# Fitting an antibody to the acidic face of a barstar-domain protein

The antibody covers a mostly helical face of its target, where acidic side chains dominate and arginines, tryptophans and small greasy patches sit among them. The target is the Barstar (barnase inhibitor) domain-containing protein from Planctopirus; barstar itself is the well-known inhibitor of the ribonuclease barnase. The binder is an antibody Fv, one heavy and one light variable domain, and residues are numbered sequentially along each chain.

Target sequence: MSSENLPYARCFEPLSPVQLAVGVFIVTIPARISSKQTLLDIYSQQLGCPWFGHNWDALADALNDLSWLHDRPVVIRHEDLPFGPGRRSRNVYLDVLAEAVSRWQVDDPGRLRVLFPEADLADLCDLAHRFDQSQ

Starting antibody, heavy then light: VH: EVQLVESGGGLVQPDGSLRLSCAVSGYSIKLIPRLNWIRQTPGKGLEWVASVSFSEWKRYNPSVKGRITISRDGSKNTFYLQMNSLRAEDTAVYYCAKGGLNIGSGVLDVWGQGTLVTVSS VL: DIQLTQSPSSLSASVGDRVTITCRASKSVSSRRRSYLNWYQQKPGRAPKLLIYALSKLQSGVPSRFSGSGSGTDFTLTISSLQPEDFATYYCQQSRSRTFTFGQGTKVEIK

Modelled complex:
């Protein structure tokens, strides 16, 4: 049986040469983010959520809501994978992103897209396979 | 197929503690996106209590924050709900329940049979 | 939090009757394409059982006499021809919010 039913590996897309579509809202997460506070400060500054709290639950609520952006498509572009490998903050962050993308894929495909460099996506695929095999 | 079985309920005095277990069979808990605890009282009906994701991202209903801790143990394929400083209003049947991403987050298609917690003086 | 209020709190009906249960949300539980309103059936001494999700989608194994409808804040569960095994309490639940909530229940009694 295939491991293709691991849900989070399919939530992220490779970076591509950007062709800006009219009306797309872009969040850019710079490389080498190593603390949760720094990451959430960037979201506080860029996401424009009027009631943004500085915690994982607040980020999740904002990404699952997006109502202050009306119906604009949202793209979150990462320059690398934040935090170090195996860090709890990385795993929770990826969980927050994947849950939000998965919900939007059911509701309004393409409303929220999350992009990583192709090399980092390969690392995420390896992690998903290791979770599957640990059963 | 996938079965959830709660245990650990019983009679406990106010301000006491109790640990509930949700044993999972037929499936690895490492592949469960999010496991929920739901409680039910005759007067208040069904109430979400807590949840934990496969990455151990934990969420709690504000009504129980600070008194309840959710956890898991992959080696025993079991989830736990630690309840402290118990009050009369915590008397309920406690269920563990899960859903899948294909039917929507928060939709609960697999439930355990429940375990009764009674807090009495 | 989004409060759900069901009506009626209980009803009596005969086998074969059409039964309608309503659920009102304090805030919209609908997005542009989807309503996050689900329905559960619970028989005495048992856990709730999912009947309907995403407004109107029947869970596998649920008879077609059950249907869900509505939008925004007002929702309805309909049993088109009540059967003896439908004697139960029915709950609506919203999953729009990550802090999901349930209605208070509607008890359906025969006769």
């Amino acid at each position: 049986m295939s491991s293709e039913n691991l849900p989070y590996a399919r939530c992220f897309e490779p970076l591509s040469p950007v062709q800006l579509a009219v009306g797309v809202f872009i969040v850019t997460i710079p490389a080498r983010i190593s603390s949760k506070q720094t990451l959430l400060d960037i979201y506080s500054q860029q996401l424009g959520c009027p009631w943004f709290g500085h915690n994982w639950d607040a980020l999740a609520d904002a990404l699952n809501d997006l109502s202050w952006l009306h119906d604009r498509p949202v793209v979150i572009r990462h320059e690398d994978l934040p935090f170090g490998p195996g860090r709890r903050s990385r795993n929770v962050y990826l969980d927050v992103l994947a849950e939000a993308v998965s919900r939007w894929q059911v509701d309004d495909p393409g409303r929220l897209r999350v992009l990583f460099p192709e090399a980092d996506l390969a690392d995420l695929c390896d992690l998903a396979h290791r979770f599957d095999q640990s059963q | 197929e996938v079965q959830l079985v709660e245990s650990g309920g019983g009679l406990v005095q106010p301000d006491g503690s109790l640990r509930l277990s949700c044993a999972v069979s037929g499936y690895s808990i490492k592949l469960i996106p999010r496991l929920n605890w739901i409680r039910q009282t005759p007067g208040k009906g069904l109430e979400w209590v807590a949840s934990v994701s496969f990455s151990e991202w934990k969420r709690y209903n504000p009504s129980v924050k600070g008194r309840i801790t959710i956890s898991r143990d992959g080696s025993k394929n079991t989830f736990y709900l630690q309840m402290n400083s118990l009050r009369a209003e915590d008397t309920a049947v406690y269920y563990c329940a899960k859903g899948g991403l294909n039917i929507g987050s928060g939709v609960l298609d697999v439930w355990g049979q429940g375990t009764l917690v009674t807090v009495s003086s | 939090d989004i409060q759900l209020t069901q009506s009626p709190s209980s009803l009596s009906a005969s086998v074969g009757d059409r039964v309608t249960i309503t659920c009102r949300a304090s805030k919209s539980v609908s997005s542009r394409r989807r309503s996050y309103l689900n329905w559960y059936q619970q028989k005495p001494g048992r856990a709730p059982k999912l009947l309907i999700y995403a407004l109107s989608k029947l869970q596998s194994g649920v008879p077609s006499r059950f249907s869900g409808s509505g939008s925004g804040t007002d929702f309805t569960l309909t049993i088109s021809s009540l059967q003896p095994e439908d004697f139960a309490t029915y709950y609506c639940q919203q999953s729009r919010s990550r802090t999901f909530t349930f209605g208070q229940g509607t008890k359906v009694e025969i006769k």

In the starting model, the heavy chain reaches target D57, D95 and E99 with W57, R59, S53, S55 and R34, while F54 packs against Y8, D95 and F131. The light chain brings a cluster of arginines: R32 and R33 pair with target D108, R98 pairs with E99, and Y36 hydrogen-bonds to D107. The match is broadly one of positive binder against negative target.

All the effects described below are inferred from computer-predicted structures judged at the interface, not from measurements. Each variant is made from the template, meaning the best design so far.

## Heavy S28→N + heavy L101→F

Q: I'm curious whether heavy S28→N + heavy L101→F, in the first and third heavy-chain loops, leaves the target bound more firmly than the template does. What would you say?

A: No, less firmly, by prediction, so the template stays as it was. In the template, S28 has no steady contact and L101 packs against target P7. With N28 and F101, the model settles on no dependable placement, so the new contacts can't be read. Phenylalanine is bulkier than leucine and may crowd the spot beside P7, but the two mutations were never separated.

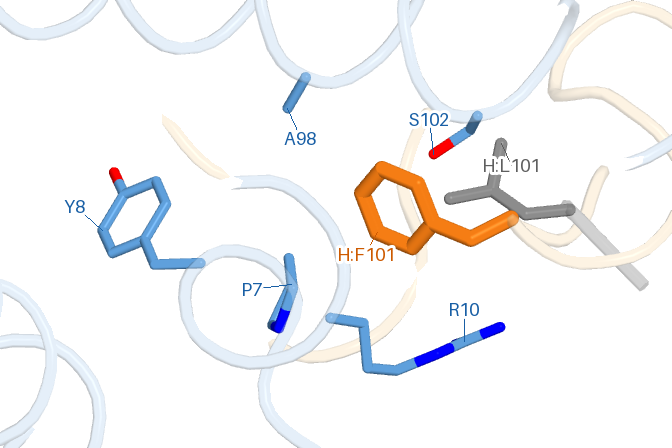
Close-up of heavy L101→F near target P7, Y8, R10, A98 and S102, with the old side chain gray, the new one orange and the target's residues blue. Throughout, dashed lines are the polar contacts of just the one model drawn; the text follows the consensus of the predictions, so the two can differ.

## Heavy L31→F + light S31→H

Q: Does heavy L31→F + light S31→H, one mutation in the first loop of each chain, leave the predicted binding affinity intact?

A: No, predicted affinity actually increases, and this variant becomes the new template. Heavy L31 grazes target L6, F131 and Q135; F31 still only grazes, now at L6 and D132. Light S31 has just a faint touch on D107, whereas H31 packs against W104 and hydrogen-bonds to D107. The pose also shifts, and the backbone of heavy G104 gains a hydrogen bond to R103. Histidine is both aromatic and polar, which plausibly suits a tryptophan beside an aspartate, though the pair can't be credited separately.

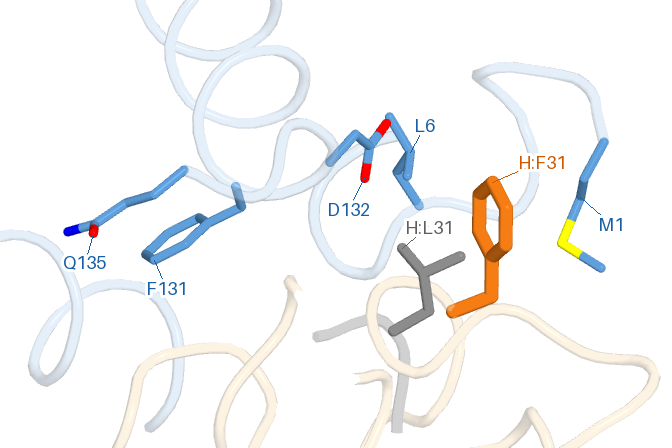
Close-up of heavy L31→F near target M1, L6, F131, D132 and Q135.

## Heavy F31→I + heavy R59→Y

Q: Would you expect heavy F31→I + heavy R59→Y to destabilise the binder–target complex?

A: Yes, the complex is predicted to be strongly destabilised, and the template is kept. There, F31 grazes L6 and D132, and R59 lightly touches D57. The variant gives no trustworthy placement for either new side chain. One plausible reason is that tyrosine lacks the positive charge arginine offers to acidic D57; the part played by I31 stays open.

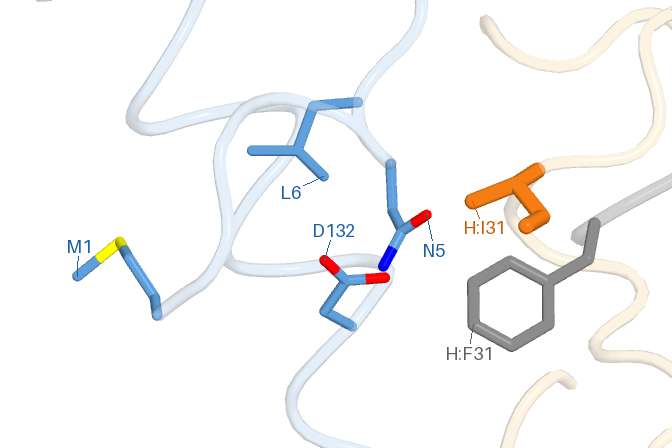
Close-up of heavy F31→I near target M1, N5, L6 and D132.

## Heavy F31→W + light Y36→T

Q: Is the target held more firmly than by the template once heavy F31→W + light Y36→T is in place?

A: No, about as firmly, according to the prediction, so the template doesn't change. W31 packs against L6, which F31 only grazed. Light Y36, however, gives up its packing on R103 and D107 and its hydrogen bond to D107, and T36 merely brushes both. As the pose moves, heavy R34 gains a salt bridge with E99, while light H31 loses its packing on W104. Tryptophan's larger aromatic surface may offset what the small threonine gives up.

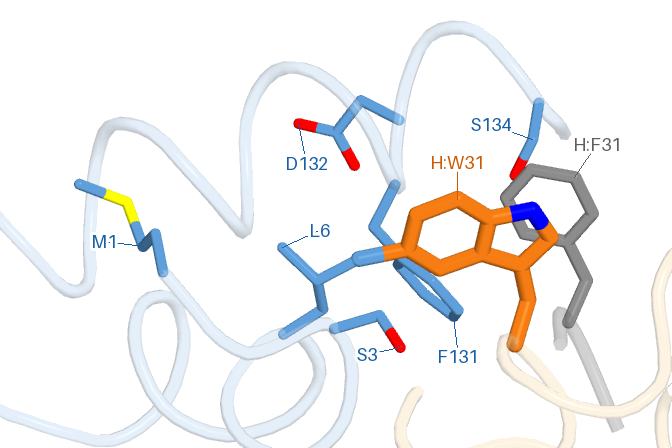
Close-up of heavy F31→W near target M1, S3, L6, F131, D132 and S134.

## Heavy F54→G + heavy G104→E

Q: Does heavy F54→G + heavy G104→E, in the second and third heavy-chain loops, leave the binder's predicted affinity intact?

A: No, predicted affinity drops, and the template stands. F54 packs against P7, Y8, D95 and F131, while G54 has no steady contact. The backbone of G104 hydrogen-bonds to S102 and R103, and E104 loses that as well. Heavy I103 swaps its packing on E99 for packing on S102 and R103. Losing contacts at both positions together is a reasonable explanation, but which loss matters more is unknown.

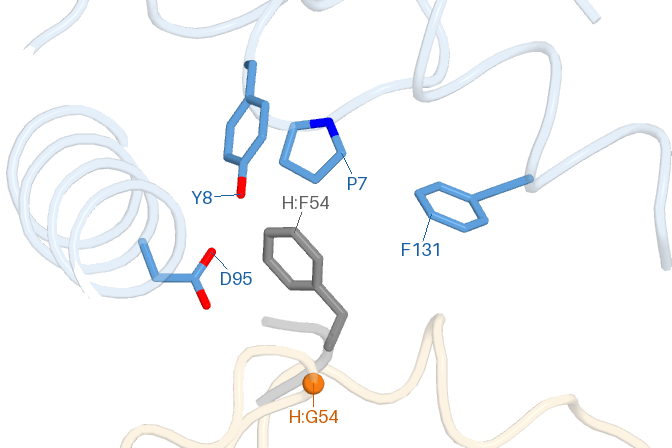
Close-up of heavy F54→G near target P7, Y8, D95 and F131.

## Light H31→K + light S95→W

Q: Would light H31→K + light S95→W be expected to destabilise the complex?

A: No, predicted stability stays about the same, and the template is retained. H31 packs on W104 and hydrogen-bonds to D107; K31 packs only on D107. At position 95 the backbone hydrogen bond to R103 survives, and W95 adds packing on that arginine. Elsewhere, heavy R34 gains a salt bridge with E99, but light R34 loses one with D107. Lysine's charge suits D107, yet it has no aromatic ring to offer W104, so gains and losses may roughly cancel.

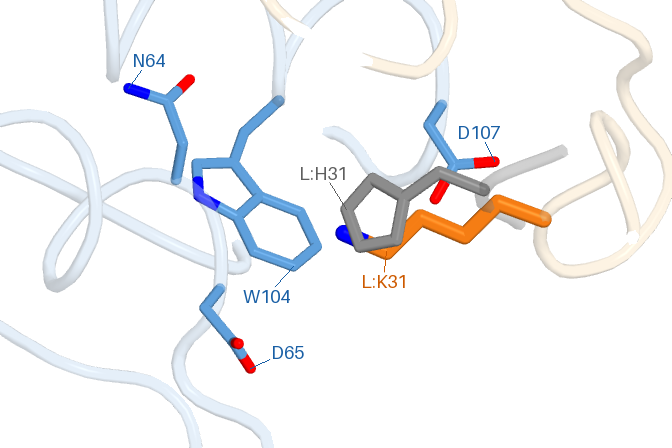
Close-up of light H31→K near target N64, D65, W104 and D107.

## Heavy Y27→K + heavy S55→R

Q: I'd value your view on heavy Y27→K + heavy S55→R: does it grip the target more firmly than the template?

A: No, far less firmly, by prediction, and the template carries on. Y27 packs against target M1, while S55 packs against N91 and D95 and hydrogen-bonds to D95. Neither replacement gets a dependable position in the model. Arginine is polar like serine but much larger, so crowding at position 55 is one possible cause; K27 may contribute too.

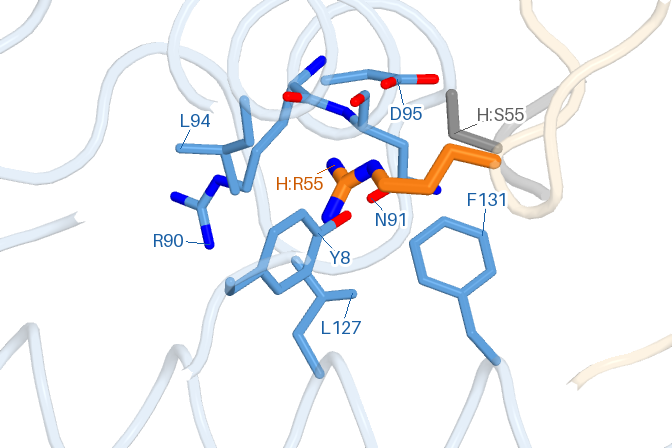
Close-up of heavy S55→R near target Y8, R90, N91, L94, D95, L127 and F131, with the variant laid onto the earlier design's pose.

## Heavy K30→R + heavy S55→A

Q: Does predicted affinity survive heavy K30→R + heavy S55→A?

A: No, predicted affinity drops sharply, so the template remains. K30 only grazes F131, but S55 both packs on N91 and D95 and hydrogen-bonds to D95. Again the model finds no reliable placement for the new residues. Alanine is small enough but lacks serine's hydroxyl, so its side chain can't renew the bond to D95. That is the likelier cost, though the variant doesn't isolate it.

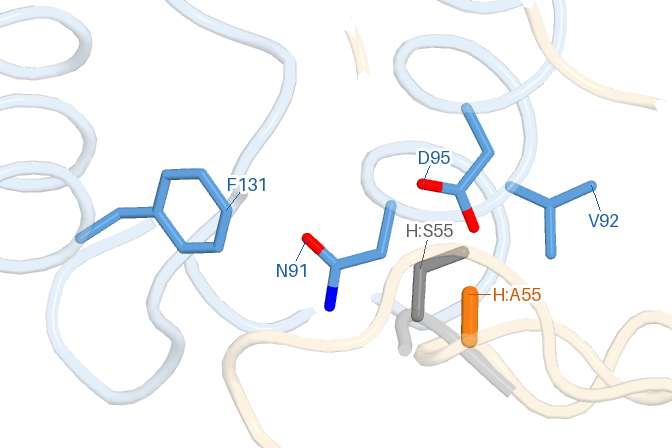
Close-up of heavy S55→A near target N91, V92, D95 and F131.

## Heavy L101→I + light S95→D

Q: Is the complex likely to be destabilised by heavy L101→I + light S95→D, in the third loop of each chain?

A: No, the complex is predicted to be stabilised, and this variant becomes the template. Heavy position 101 has no steady contact before or after. Light D95 keeps the backbone hydrogen bond to target R103 and adds a salt bridge with it. The pose shifts: heavy S105 now hydrogen-bonds to E99, and light H31 trades its bond with D107 for packing on D65 and a hydrogen bond to that residue's backbone. An acidic side chain facing an arginine is a sensible charge match, but I101 came along with it.

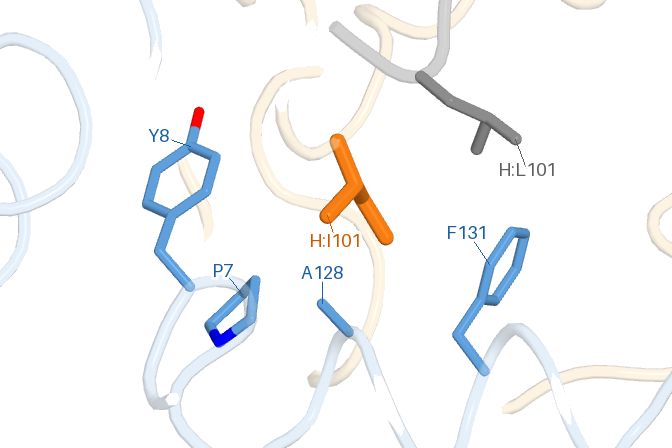
Close-up of heavy L101→I near target P7, Y8, A128 and F131.

## Heavy E56→D + light R32→M

Q: With heavy E56→D + light R32→M, is the target bound more firmly than by the template?

A: No, much less firmly, the prediction says, and the template is unchanged. Heavy position 56 grazes R88 with either residue. Light R32 forms salt bridges with D71 and D108 and packs on W104 and R111, despite sitting near the like charge of R111. M32 packs on S67 and H70 instead. Methionine carries no charge to pair with the two aspartates, which probably accounts for much of the loss.

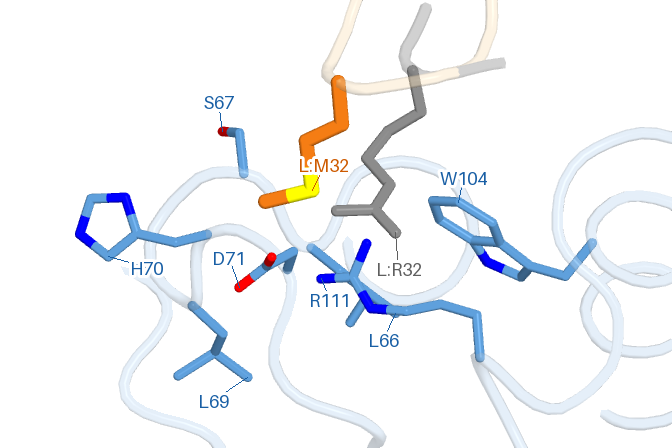
Close-up of light R32→M near target L66, S67, L69, H70, D71, W104 and R111.

## Heavy Y27→K + heavy S53→G

Q: Does heavy Y27→K + heavy S53→G leave predicted affinity as it was?

A: No, it falls a long way, and the template holds its place. Y27 has no steady contact in this template, and K27 gains a salt bridge with E4. S53 hydrogen-bonds to D95, whereas G53 only brushes it. The pose moves, and light R33 loses its packing on D107. Glycine has no hydroxyl to offer D95, and the new charge pair at E4 evidently doesn't make up for the overall loss.

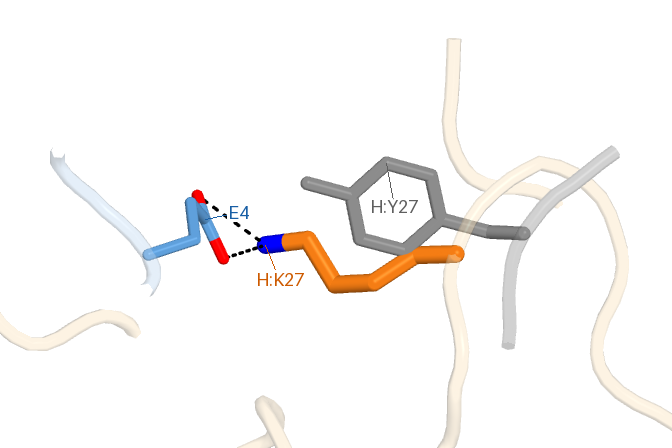
Close-up of heavy Y27→K near target E4, with the old binder laid onto the new pose.

## Heavy I32→T + heavy K98→G

Q: Would you expect heavy I32→T + heavy K98→G to destabilise the complex?

A: Yes, strong destabilisation is predicted, and the template is kept. Neither position has a steady target contact before or after. The pose shifts all the same: heavy R59 loses a salt bridge with E99, heavy S105 loses its hydrogen bond to E99, and light H31 loses its bond to the backbone of D65. Heavy W57 and I103 gain packing on E99. These contacts don't explain how two residues away from the target cause so large a drop.

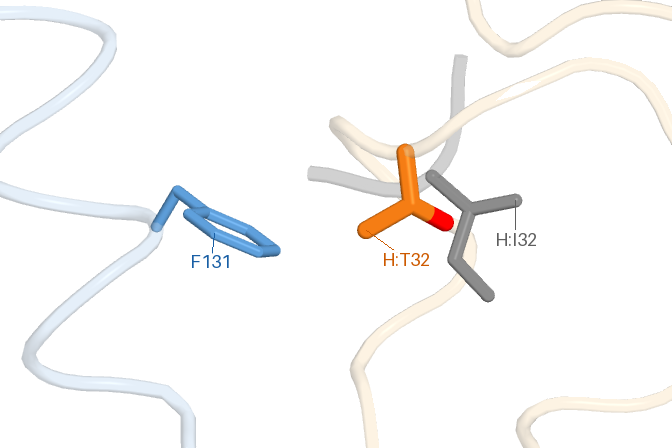
Close-up of heavy I32→T near target F131.

## Heavy P33→L + heavy S105→G

Q: Could heavy P33→L + heavy S105→G hold the target more firmly than the template?

A: No, far less firmly, as modelled, so the template stays. P33 has no steady contact, and L33 just grazes P7. S105 hydrogen-bonds to E99, while G105 has no steady contact. Light H31 also loses its hold on D65, and light R32 its packing on W104. Glycine's missing hydroxyl explains the lost bond to E99, but perhaps not the full size of the drop.

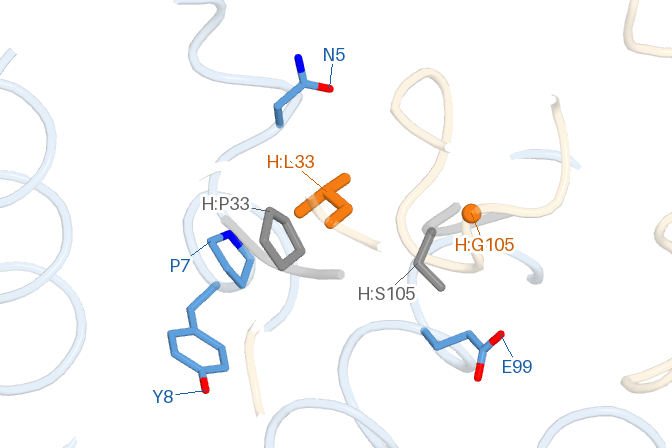
Close-up of heavy P33→L + heavy S105→G near target N5, P7, Y8 and E99.

## Light R32→K + light R33→T

Q: Is predicted affinity intact after light R32→K + light R33→T, two neighbours in the first light-chain loop?

A: No, it drops steeply, and the template doesn't move. K32 keeps a salt bridge with D71 but loses the one with D108 and the packing on W104 and R111. R33 packs on D107 and D108 and forms a salt bridge with D108; T33 has only a hydrogen bond to the backbone of D107. Light Y36 gains a hydrogen bond to D107, a small return. Threonine is neutral, so weaker charge pairing with D108 is a fair explanation.

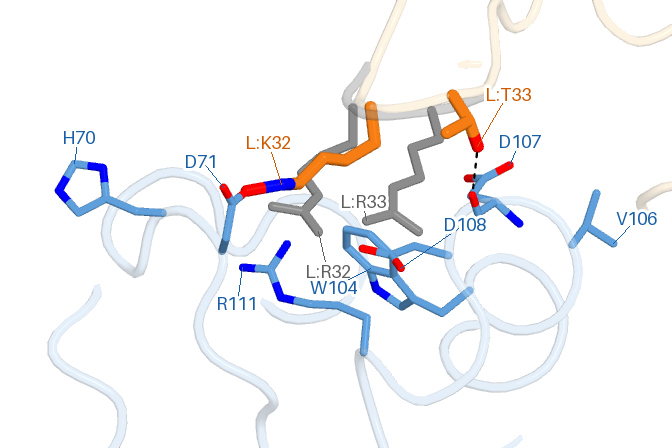
Close-up of light R32→K + light R33→T near target H70, D71, W104, V106, D107, D108 and R111.

## Heavy Y27→I + heavy F31→I

Q: Is heavy Y27→I + heavy F31→I likely to destabilise the binder–target complex?

A: Yes, the predicted destabilisation is large, and the template is kept. Position 27 lacks a steady contact with either residue, and I31 even gains packing on P7. The visible losses lie in the light chain, where H31 loses packing on D65, R32 on W104 and R33 on D107. Both mutations remove an aromatic ring, which may matter, but the contacts at the mutated positions don't explain the result.

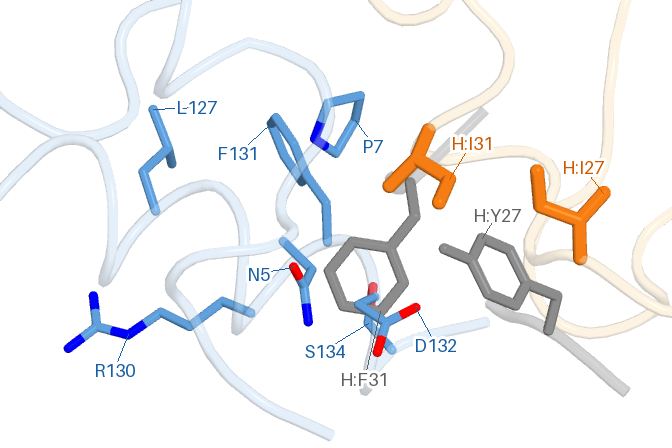
Close-up of heavy F31→I + heavy Y27→I near target N5, P7, L127, R130, F131, D132 and S134.

## Heavy K30→R + heavy F54→P

Q: And heavy K30→R + heavy F54→P: does it leave the target bound more firmly than the template does?

A: Yes, more firmly, by prediction, and it becomes the template. R30 grazes P7 and F131, where K30 grazed P7 alone. F54 packs on P7 and D95, while P54 only brushes D95. The backbone of heavy S55 gains a hydrogen bond to D95, although S55 loses packing there and light D95 loses its salt bridge with R103. The new backbone bond may help, but the contacts alone don't clearly account for the gain.

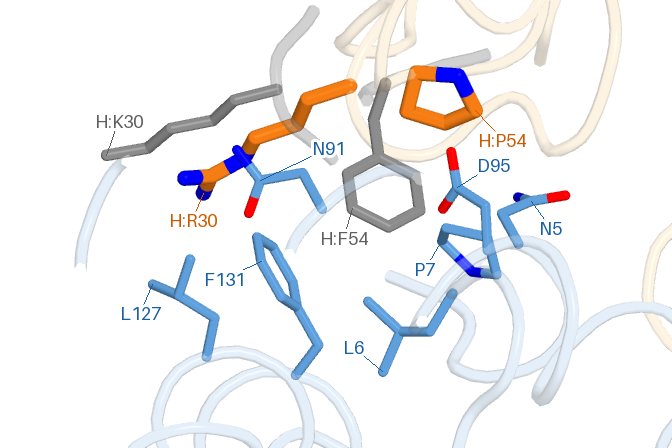
Close-up of heavy K30→R + heavy F54→P near target N5, L6, P7, N91, D95, L127 and F131.

## The best design

This last template is the overall best, predicted to bind far better than the start. It carries heavy K30→R, L31→F, F54→P and L101→I, with light S31→H and S95→D.

Final antibody, heavy then light: VH: EVQLVESGGGLVQPDGSLRLSCAVSGYSIRFIPRLNWIRQTPGKGLEWVASVSPSEWKRYNPSVKGRITISRDGSKNTFYLQMNSLRAEDTAVYYCAKGGINIGSGVLDVWGQGTLVTVSS VL: DIQLTQSPSSLSASVGDRVTITCRASKSVSHRRRSYLNWYQQKPGRAPKLLIYALSKLQSGVPSRFSGSGSGTDFTLTISSLQPEDFATYYCQQDRSRTFTFGQGTKVEIK

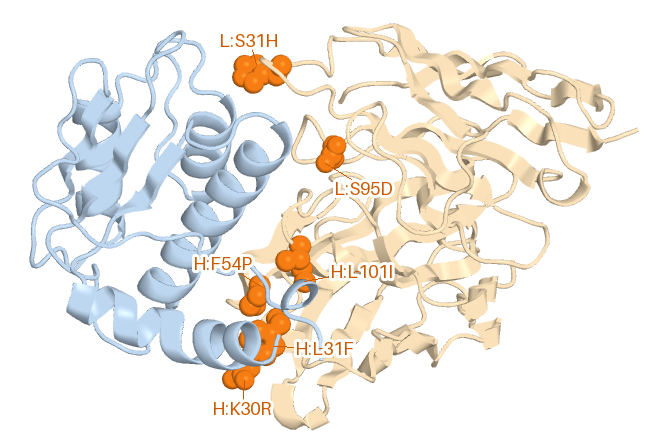
The whole final complex, target pale blue and binder pale orange, with the side chains that differ from the start shown as orange spheres.

## What this target wants from a binder

The predictions favor positive charge set against the target's acids. Light R32 and R33 answer D71 and D108, and every variant that altered R32 falls far behind, lysine included, though always with a partner mutation. In the final model, light R98 pairs with D57 and D61, light R96 with D65, light K57 with D107, and heavy R34 and R59 with E99 and D57.

Around target D95, they favor small hydroxyl side chains. Heavy S55 tolerates neither arginine nor alanine in the pairs tried, and S53→G also sits in a badly losing pair. Heavy W57, never mutated, fills the groove between these acids with broad packing and a hydrogen bond to D57.

At heavy 31, an aromatic looks preferable: phenylalanine is in the best design, tryptophan appears in a pair that holds level, and isoleucine is in two that lose heavily. At light 31, histidine serves well, with lysine roughly matching it in company. Light 95 keeps its backbone bond to R103 whichever side chain is present, and aspartate is the favored choice. Heavy 54 doesn't need its large aromatic, since proline does well there, but glycine came with a loss.

The predictions advise against neutralising the light-chain arginines, enlarging or stripping heavy S55, and assuming that residues without target contacts, such as heavy I32 and K98, are free to change. Because mutations always came in pairs, each of these lessons is a strong hint, not a proof.